Designing a minibinder against a DUF4468 domain-containing protein from Bacteroidota

Target sequence: MKTLITLLYFSLLLPVATAAQSKQKAEKDFVNQLNSILKNSSEHDHWLQTGTMTIDSAFAINKAGILSLTVRHTDDDSSFVRARMEAPINKIQRIAYDLYLILEYKTDEVTVFKSATNSNELIEDHKTNYLHIGAPWPEDMKHQEKLQKLLDKLLVFYKN

Starting binder sequence: MDIIERLAAHVKEAAEEKYPDAFIELFKRRGVLRIKLVFRENPGDEPRVTTAFVYADGDNLVFIVTPESAEVLGELLGIPITVVER

Folding the sequences together gives this model.
């Protein structure tokens, strides 16, 4: 009797473990692509806006499913401001483009924190429905399509 | 007030009049104006994002903008926007 109960429990656990591993891979692939775009945009200022964006904290998803990053914008005189964005991964509606690659939401799910000039302290500034992925980016359908495919794979695991 | 600052004031006034609940961000740095407008045409519509970078070249304003955003800004400002390819 105990052996049959143990086998039943073990067989019920296998699909859950496989799904968790698949979700972890989908999240890793999506975050890795986001961070690739973030890094590339920080190294190539494609428009006339001057100054430097650097990465204080790369894109990551926490255990609660919150996607976040923190960037630093440094001017030529070495003054800087910091910006942090936090948003739920499961509510991303699509990957969009408007001079930036964008994580677009239906509602104001993105919390934006900003610092004062030359301060490290981040204070909530506003909420919005979009998250810019790094600095301005020339339109490139391949990057947008790849990121959209990775998002679609990830969102399968967040269906209700 | 220079031409970029006048443009920024005009965009802000026009956007506030047409889209009173919109998010508007205007940021000028080294003679370049970034325009960011998030608005809804009608209640219940999905938000639309309109972004442009604008600078002066002599007596002309040069917009770096997508065709969709150029249509929104041109209608908002009541002027034709001349788009220069990158």
């Amino acid at each position: 009797m105990k052996t049959l109960i143990t086998l039943l429990y073990f067989s019920l656990l296998l699909p859950v473990a496989t799904a968790a591993q698949s979700k972890q891979k989908a999240e890793k692939d999506f975050v890795n692509q986001l961070n690739s775009i973030l890094k590339n945009s920080s190294e190539h200022d494609h428009w006339l806006q001057t100054g430097t964006m650097t990465i204080d904290s790369a894109f990551a998803i926490n255990k609660a499913g919150i996607l976040s990053l923190t960037v630093r914008h440094t001017d030529d005189d070495s003054s800087f401001v910091r910006a942090r964005m936090e948003a739920p991964i499961n509510k991303i509606q699509r990957i969009a483009y408007d001079l930036y690659l964008i994580l677009e939401y239906k509602t104001d799910e993105v919390t934006v924190f900003k610092s004062a000039t030359n301060s490290n302290e981040l204070i909530e500034d506003h909420k919005t429905n979009y998250l810019h992925i790094g600095a301005p980016w020339p339109e490139d359908m391949k990057h947008q399509e790849k990121l959209q495919k990775l998002l679609d794979k990830l969102l399968v695991f967040y269906k209700n | 007030m220079d031409i970029i600052e006048r443009l920024a004031a005009h965009v802000k006034e026009a956007a506030e009049e047409k889209y009173p609940d919109a998010f508007i961000e205007l940021f000028k740095r080294r003679g370049v104006l970034r325009i960011k407008l998030v608005f809804r045409e009608n209640p219940g519509d999905e938000p639309r994002v309109t972004t442009a970078f604008v600078y002066a070249d002599g007596d002309n304003l040069v917009f770096i903008v997508t065709p969709e955003s150029a249509e929104v800004l041109g209608e908002l400002l009541g002027i034709p926007i001349t788009v220069v390819e990158r």

Every structure and outcome described here is a model's prediction rather than a laboratory measurement.

1. The first variant puts valine in place of the binder's Glu85, a loop residue with no steady target contact. Computed binding is essentially unchanged, and the starting design remains the best so far. Valine makes no lasting contact either, which probably explains the indifference.

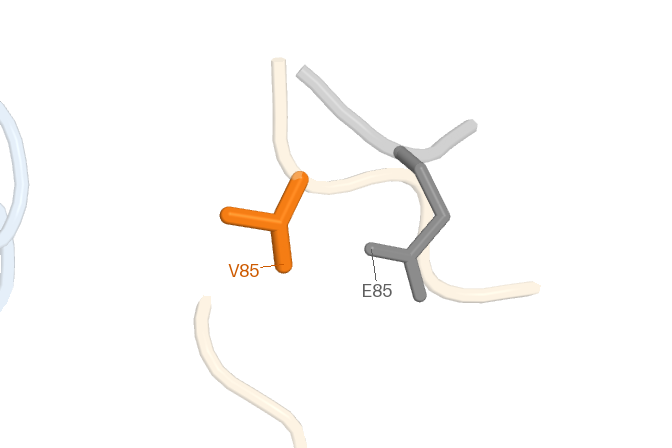
Valine in place of Glu85, with the old side chain gray and the new one orange; target residues, blue in close-ups, are too distant to appear. The close-ups each come from a single predicted structure, whose polar contacts are dashed; a bond that most other predictions lack is treated as absent in the text.

2. The binder takes lysine in place of Arg30, leucine in place of Tyr55, glutamate in place of Ala56 and threonine in place of Val72. Only Arg30 has a steady partner, forming a salt bridge with the target's Asp76. Computed binding goes down, and the mutations are dropped. No reliable pose emerges. Since lysine keeps the charge, the cause may lie in the binder's own fold.

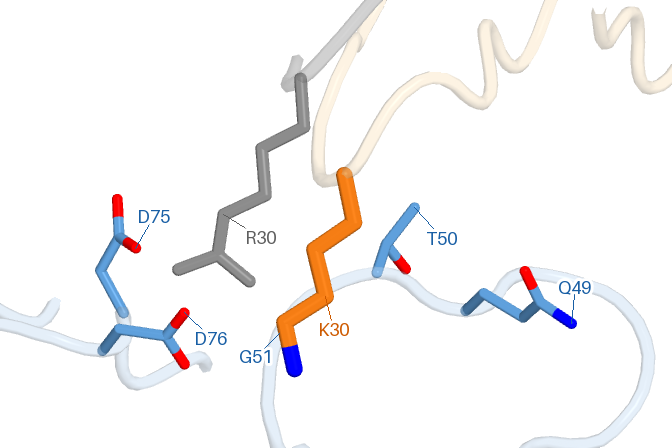
Lysine in place of Arg30, near the target's Asp75 and Asp76.

3. Next come alanine in place of the binder's Arg34, glutamate in place of Lys36, tyrosine in place of Thr51 and asparagine in place of Ala52. These strand residues respectively hydrogen-bond to the target's Tyr100, hydrogen-bond to Tyr130, hydrogen-bond to Asp98 and graze Leu99. The variant is predicted to bind far more weakly and is discarded. Its placement is uncertain, but removing several polar contacts while crowding position 51 could explain the loss.

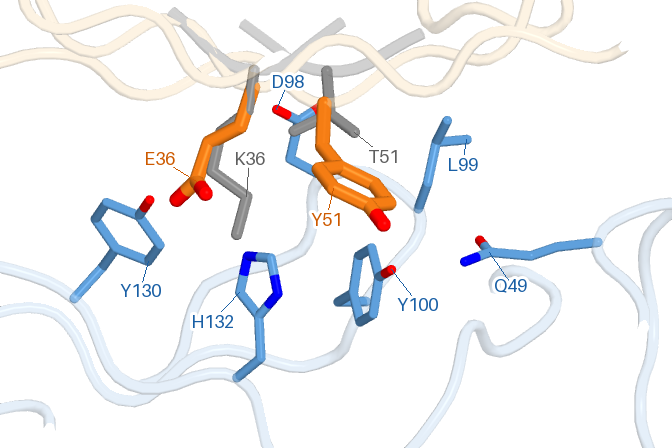
Tyrosine in place of Thr51 and glutamate in place of Lys36, with the target's Asp98, Tyr100 and Tyr130.

4. This binder has arginine in place of Phe23, isoleucine in place of Val32, glutamate in place of Val38 and glutamine in place of Glu46. Phe23 and Val38, both in strands, lie against the target's His126 and Tyr130 respectively; the other two make only glancing contacts. Computed binding goes up, making this the best design so far. Arg23 adds a hydrogen bond to the target's His126, and Glu38 makes one to its Thr128. Polar side chains may suit this polar patch, enough to offset Arg23's nearness to the target's positive Lys114, though no single mutation can be credited.

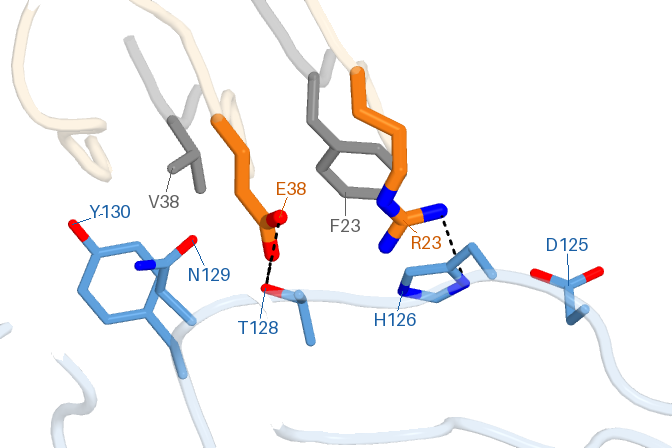
Arginine in place of Phe23 and glutamate in place of Val38, with the target's His126, Thr128 and Tyr130.

5. The binder now receives methionine in place of Arg48, arginine in place of Thr51, leucine in place of Phe53 and alanine in place of Thr66. Arg48 makes a backbone hydrogen bond to the target's Tyr130, and Thr66 brushes its Tyr97. Thr51 bonds to the target's Asp98, while Phe53 nestles among its Leu48, Leu99, Tyr100 and Pro136. Computed binding goes down sharply, so nothing is kept. The model finds no dependable pose; a long side chain at 51 and a smaller one at 53 may spoil the fit.

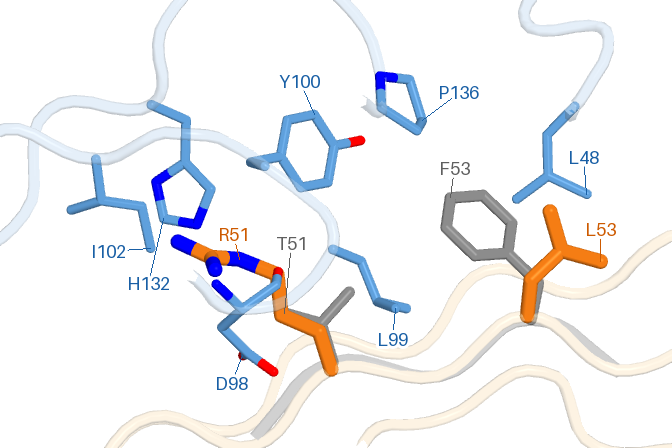
Leucine in place of Phe53 and arginine in place of Thr51, with the target's Asp98, Leu99 and Tyr100.

6. Here the binder carries tyrosine in place of Lys36, aspartate in place of Gln46, aspartate in place of Phe53 and methionine in place of Thr66. Lys36 rests on the target's His132 and Phe53 on its hydrophobic patch, while the two loop residues make slight contact. Predicted to bind much more weakly, the variant is set aside. Its pose is unresolved, but the cost of burying a charge at 53 is a plausible cause.

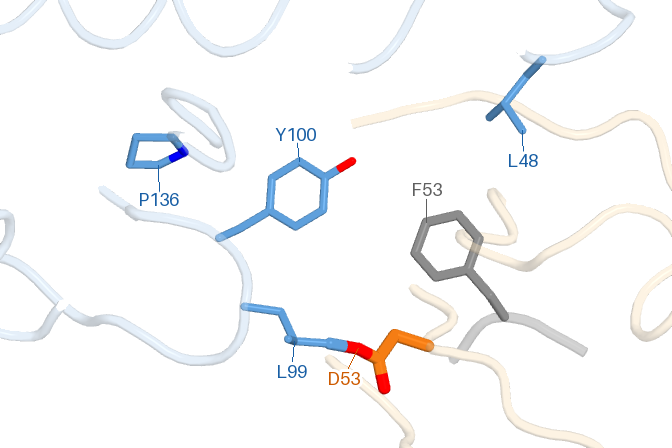
Aspartate in place of Phe53, with the target's Leu48, Leu99, Tyr100 and Pro136.

7. The binder mutations are glutamine in place of Arg30, tyrosine in place of Glu38, glutamate in place of Ser69 and glutamine in place of Arg86. The old residues respectively pair with the target's Asp76, hydrogen-bond to Thr128, hydrogen-bond to Asp98 and skim Trp47. Computed binding goes down steeply, and the variant is dropped. No trustworthy pose results. Glutamate at helix position 69 would face the target's negative Asp98, so repulsion may contribute.

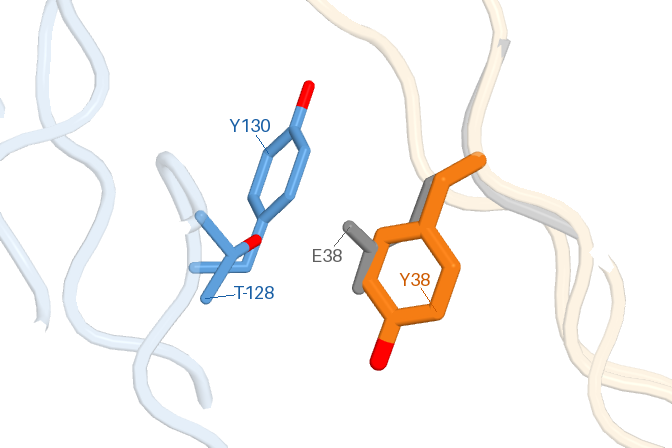
Tyrosine in place of Glu38, with the target's Thr128 and Tyr130.

8. This variant has asparagine in place of the binder's Arg23, tyrosine in place of Arg29, asparagine in place of Thr51 and methionine in place of Ala52. Arg23 bonds to the target's His126, Arg29 forms salt bridges with its Asp75 and Asp76, Thr51 bonds to its Asp98, and Ala52 grazes its Leu99. Computed binding holds about level, and the mutations are not adopted. Asn23 keeps its hydrogen bond, Tyr29 lies against both aspartates, and Asn51 bonds to the target's Asp98 and His132. These contacts may compensate for the lost salt bridges.

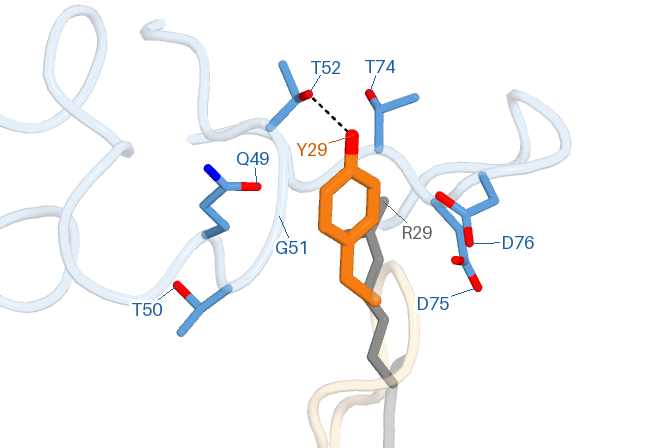
Tyrosine in place of Arg29, with the target's Thr50, Gly51, Asp75 and Asp76.

9. Phenylalanine goes in place of the binder's Arg30, the loop residue paired with the target's Asp76. The variant is predicted to bind more weakly, so arginine stays. The ring still touches the aspartate but cannot complement its charge, suggesting that the salt bridge matters.

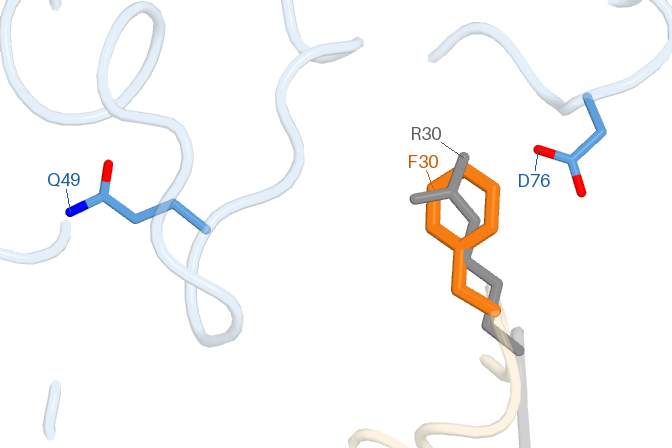
Phenylalanine in place of Arg30, with the target's Gln49 and Asp76.

10. Methionine is tried in place of the binder's Glu85, which has no lasting target partner. Computed binding scarcely moves, and the best design so far stands. Like valine, methionine finds no steady contact, so this position appears peripheral.

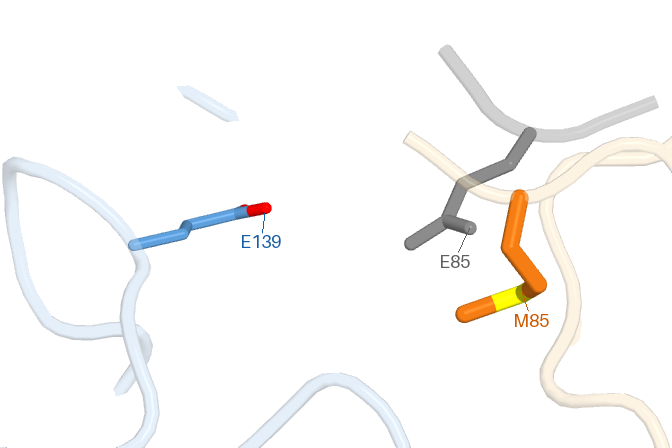
Methionine in place of Glu85, with the target's Glu139.

11. The binder gets phenylalanine in place of Arg29, histidine in place of Arg40, phenylalanine in place of Arg48 and glutamine in place of Phe53. The arginines respectively pair with the target's Asp75 and Asp76, brush Asp108 and bond through the backbone to Tyr130; Phe53 covers the hydrophobic patch. Computed binding goes down a long way, and none is retained. The pose is uncertain. Since an aromatic residue at 29 is tolerated in variant 8, polar glutamine at 53 is a likelier suspect.

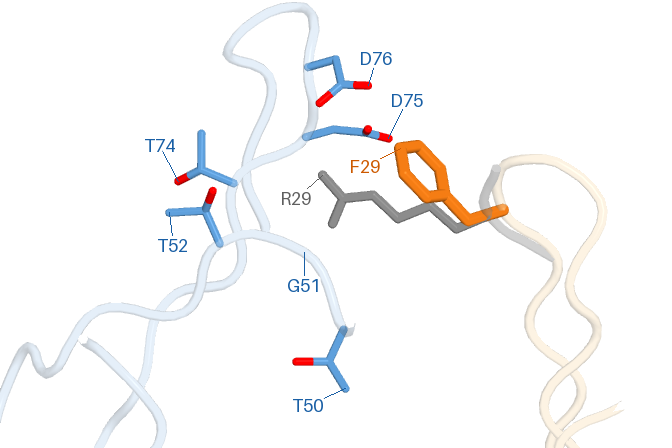
Phenylalanine in place of Arg29, with the target's Gly51, Asp75 and Asp76.

12. Leucine goes in place of the binder's Ile64, a strand residue lying against the target's Trp47. This variant is predicted to bind more weakly, and isoleucine remains. Leucine touches both Trp47 and Leu48 of the target, so the contacts do not explain the loss. Isoleucine's branching may suit the strand better.

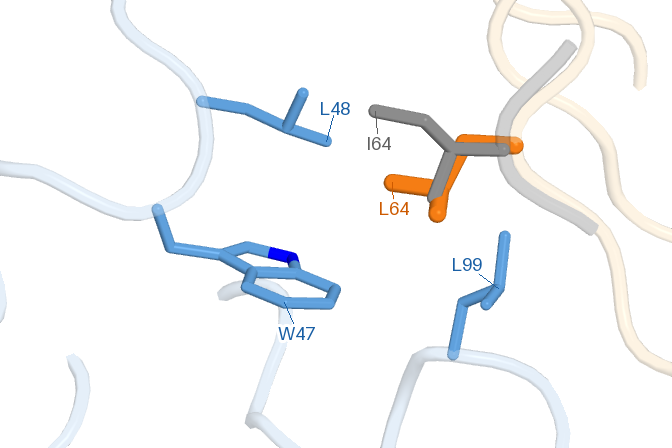
Leucine in place of Ile64, with the target's Trp47, Leu48 and Leu99.

13. The binder takes valine in place of Arg34, valine in place of Pro47, tryptophan in place of Ala52 and leucine in place of Phe53. The old residues respectively bond to the target's Tyr100, contact Asn129 and Tyr130, graze Leu99 and cover the hydrophobic patch. Computed binding goes down, and the set is discarded. Both valines lose their predecessors' hydrogen bonds, and Leu53 reaches only the target's Trp47 and Leu99. The binder's Arg29 and Arg30 also let go of the target's Asp75 and Asp76, suggesting a shifted fit.

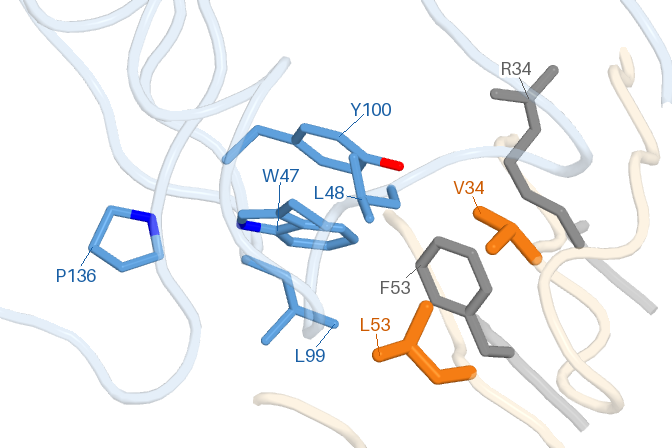
Leucine in place of Phe53 and valine in place of Arg34, with the target's Trp47, Leu99 and Tyr100.

14. This binder has glutamate in place of Arg30, leucine in place of Arg34, threonine in place of Lys36 and phenylalanine in place of Val49. The old residues contact the target's Asp76, Tyr100, His132 and Tyr130 respectively. It is predicted to bind more weakly and is not kept. Phe49 spreads onto the target's Asp98, Ile102 and Glu104, but Glu30 has no partner, Leu34 cannot bond through its side chain, and Thr36 hardly reaches the target. The polar losses probably outweigh the added packing.

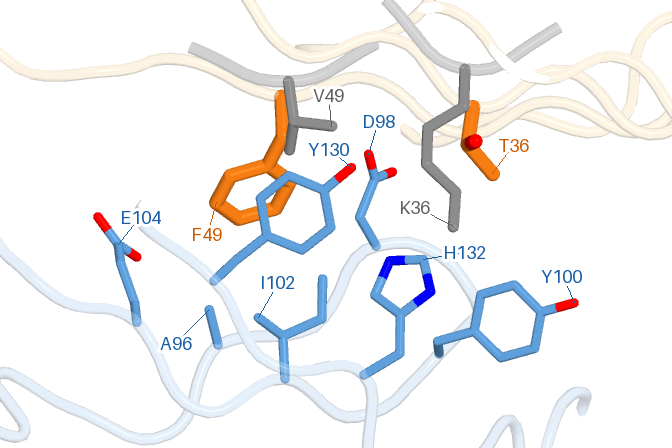
Phenylalanine in place of Val49 and threonine in place of Lys36, with the target's Ile102, Tyr130 and His132.

15. Next are threonine in place of the binder's Arg30, asparagine in place of Glu38, threonine in place of Val65 and lysine in place of Thr66. Arg30 pairs with the target's Asp76 and Glu38 bonds to its Thr128, while the other two skim its Leu99. Computed binding goes down heavily, so all are dropped. With no reliable pose the cause is unclear, although losing the salt bridge may contribute again.

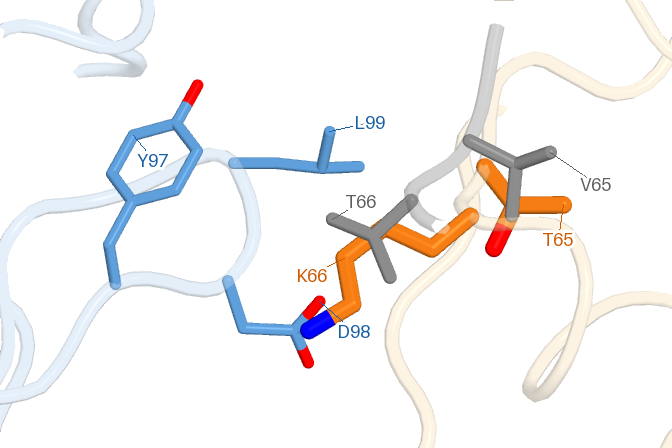
Lysine in place of Thr66 and threonine in place of Val65, with the target's Tyr97, Asp98 and Leu99.

16. The binder receives glycine in place of Glu25, arginine in place of Lys36, aspartate in place of Glu38 and glutamate in place of Ser69. Glu25 forms a salt bridge with the target's Lys114, and the others contact its His132, Thr128 and Asp98 respectively. The variant is predicted to bind far more weakly and is abandoned. Its pose is unsettled. Glycine removes a charge pair and may loosen the strand, while Glu69 again risks repulsion.

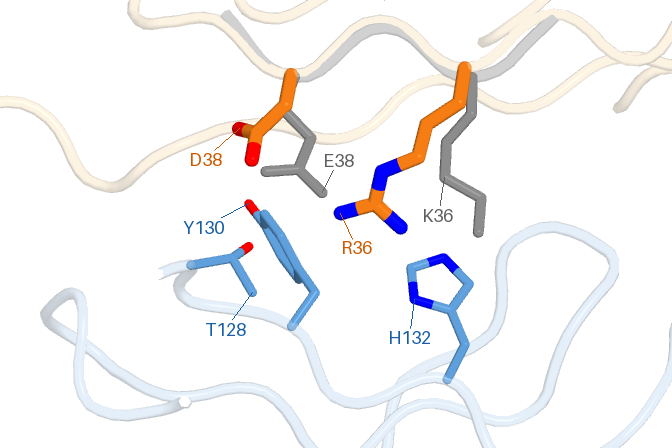
Arginine in place of Lys36 and aspartate in place of Glu38, with the target's Thr128, Tyr130 and His132.

17. Glycine goes in place of the binder's Pro47, a loop residue that leans on the target's Asn129 and makes a backbone hydrogen bond to its Tyr130. Computed binding goes up greatly, giving a new best design so far. Gly47 bonds through its backbone to both residues, and the binder's Gln46 gains hydrogen bonds to the target's Gln93, Glu104 and Tyr105 backbone. Glycine supplies the backbone NH that proline lacks. So does valine, which gains no such bond in variant 13, so glycine's small size and flexibility probably let the loop settle closer.

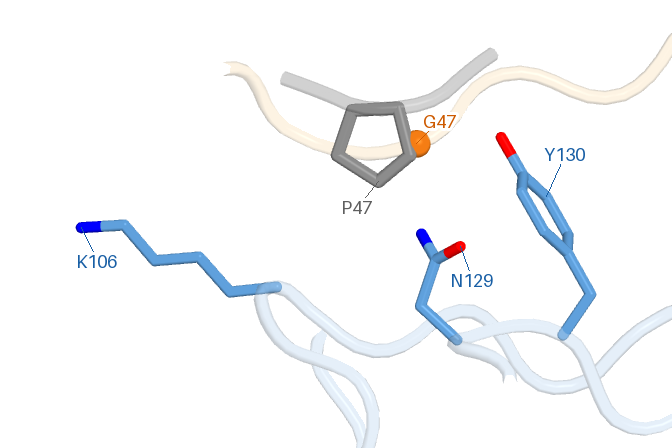
Glycine in place of Pro47, with the target's Lys106, Asn129 and Tyr130.

18. The binder takes arginine in place of His10, lysine in place of Arg30, leucine in place of Val49 and isoleucine in place of Thr66. His10, in a helix, has no steady contact, and Arg30 pairs with the target's Asp76. Val49 rests on the target's Asp98 and Tyr130, and Thr66 on its Tyr97 and Asp98. The variant is predicted to bind more tightly, and all four mutations are kept. Lys30 preserves the salt bridge, Leu49 adds a backbone hydrogen bond to the target's Tyr130, and Ile66 retains its neighbors. Fuller hydrophobic packing may help, but the contributions cannot be separated.

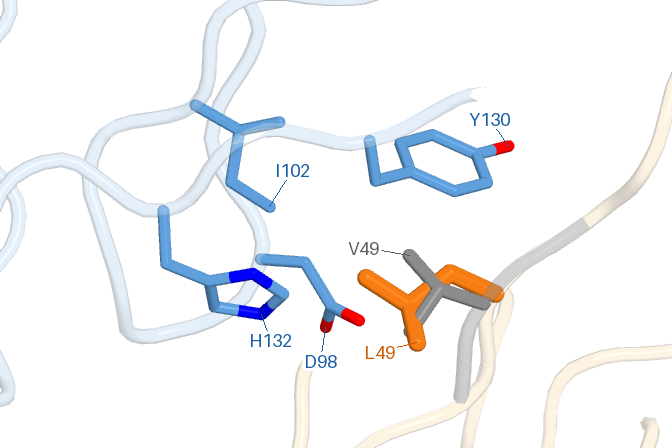
Leucine in place of Val49, with the target's Asp98, Ile102, Tyr130 and His132.

Variant 18 is the best design overall, combining the mutations of variants 4, 17 and 18. It is predicted to bind far more tightly than the starting design, with a confidently modelled interface.

Final binder sequence: MDIIERLAARVKEAAEEKYPDARIELFKRKGILRIKLEFRENPGDQGRLTTAFVYADGDNLVFIVIPESAEVLGELLGIPITVVER

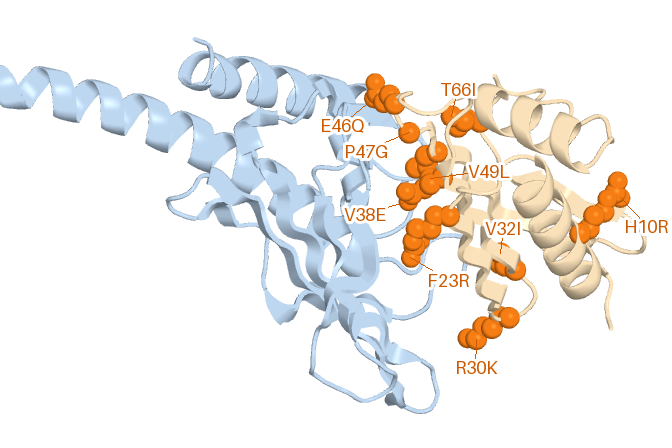
The final complex, with the target pale blue, the binder pale orange and side chains that differ from the start as orange spheres.

For this target, the predictions favor a binder strand with hydrophobic and hydrogen-bonding residues side by side: leucine at 49 against the target's Tyr130, a small polar residue at 51 bonding to its Asp98, and phenylalanine at 53 over its Leu48, Leu99, Tyr100 and Pro136. The clearest single gain is glycine at binder position 47, which appears to let Gln46 form its hydrogen bonds. Isoleucine at 64 suits the target's Trp47.

Around this center, the predictions favor a positive residue at binder position 30 for the target's Asp76. The best design also pairs the binder's Glu25 with the target's Lys114, and sets hydrogen-bonding side chains at 23, 34, 38 and 69 against the target's His126, Tyr100, Thr128 and Asp98. Binder position 85 matters little.

The predictions argue against phenylalanine at 30 and leucine at 64, each tested alone. Bulky residues at 51, smaller or polar ones at 53 and glutamate at 69 also look best avoided, although that evidence comes only from combined mutations.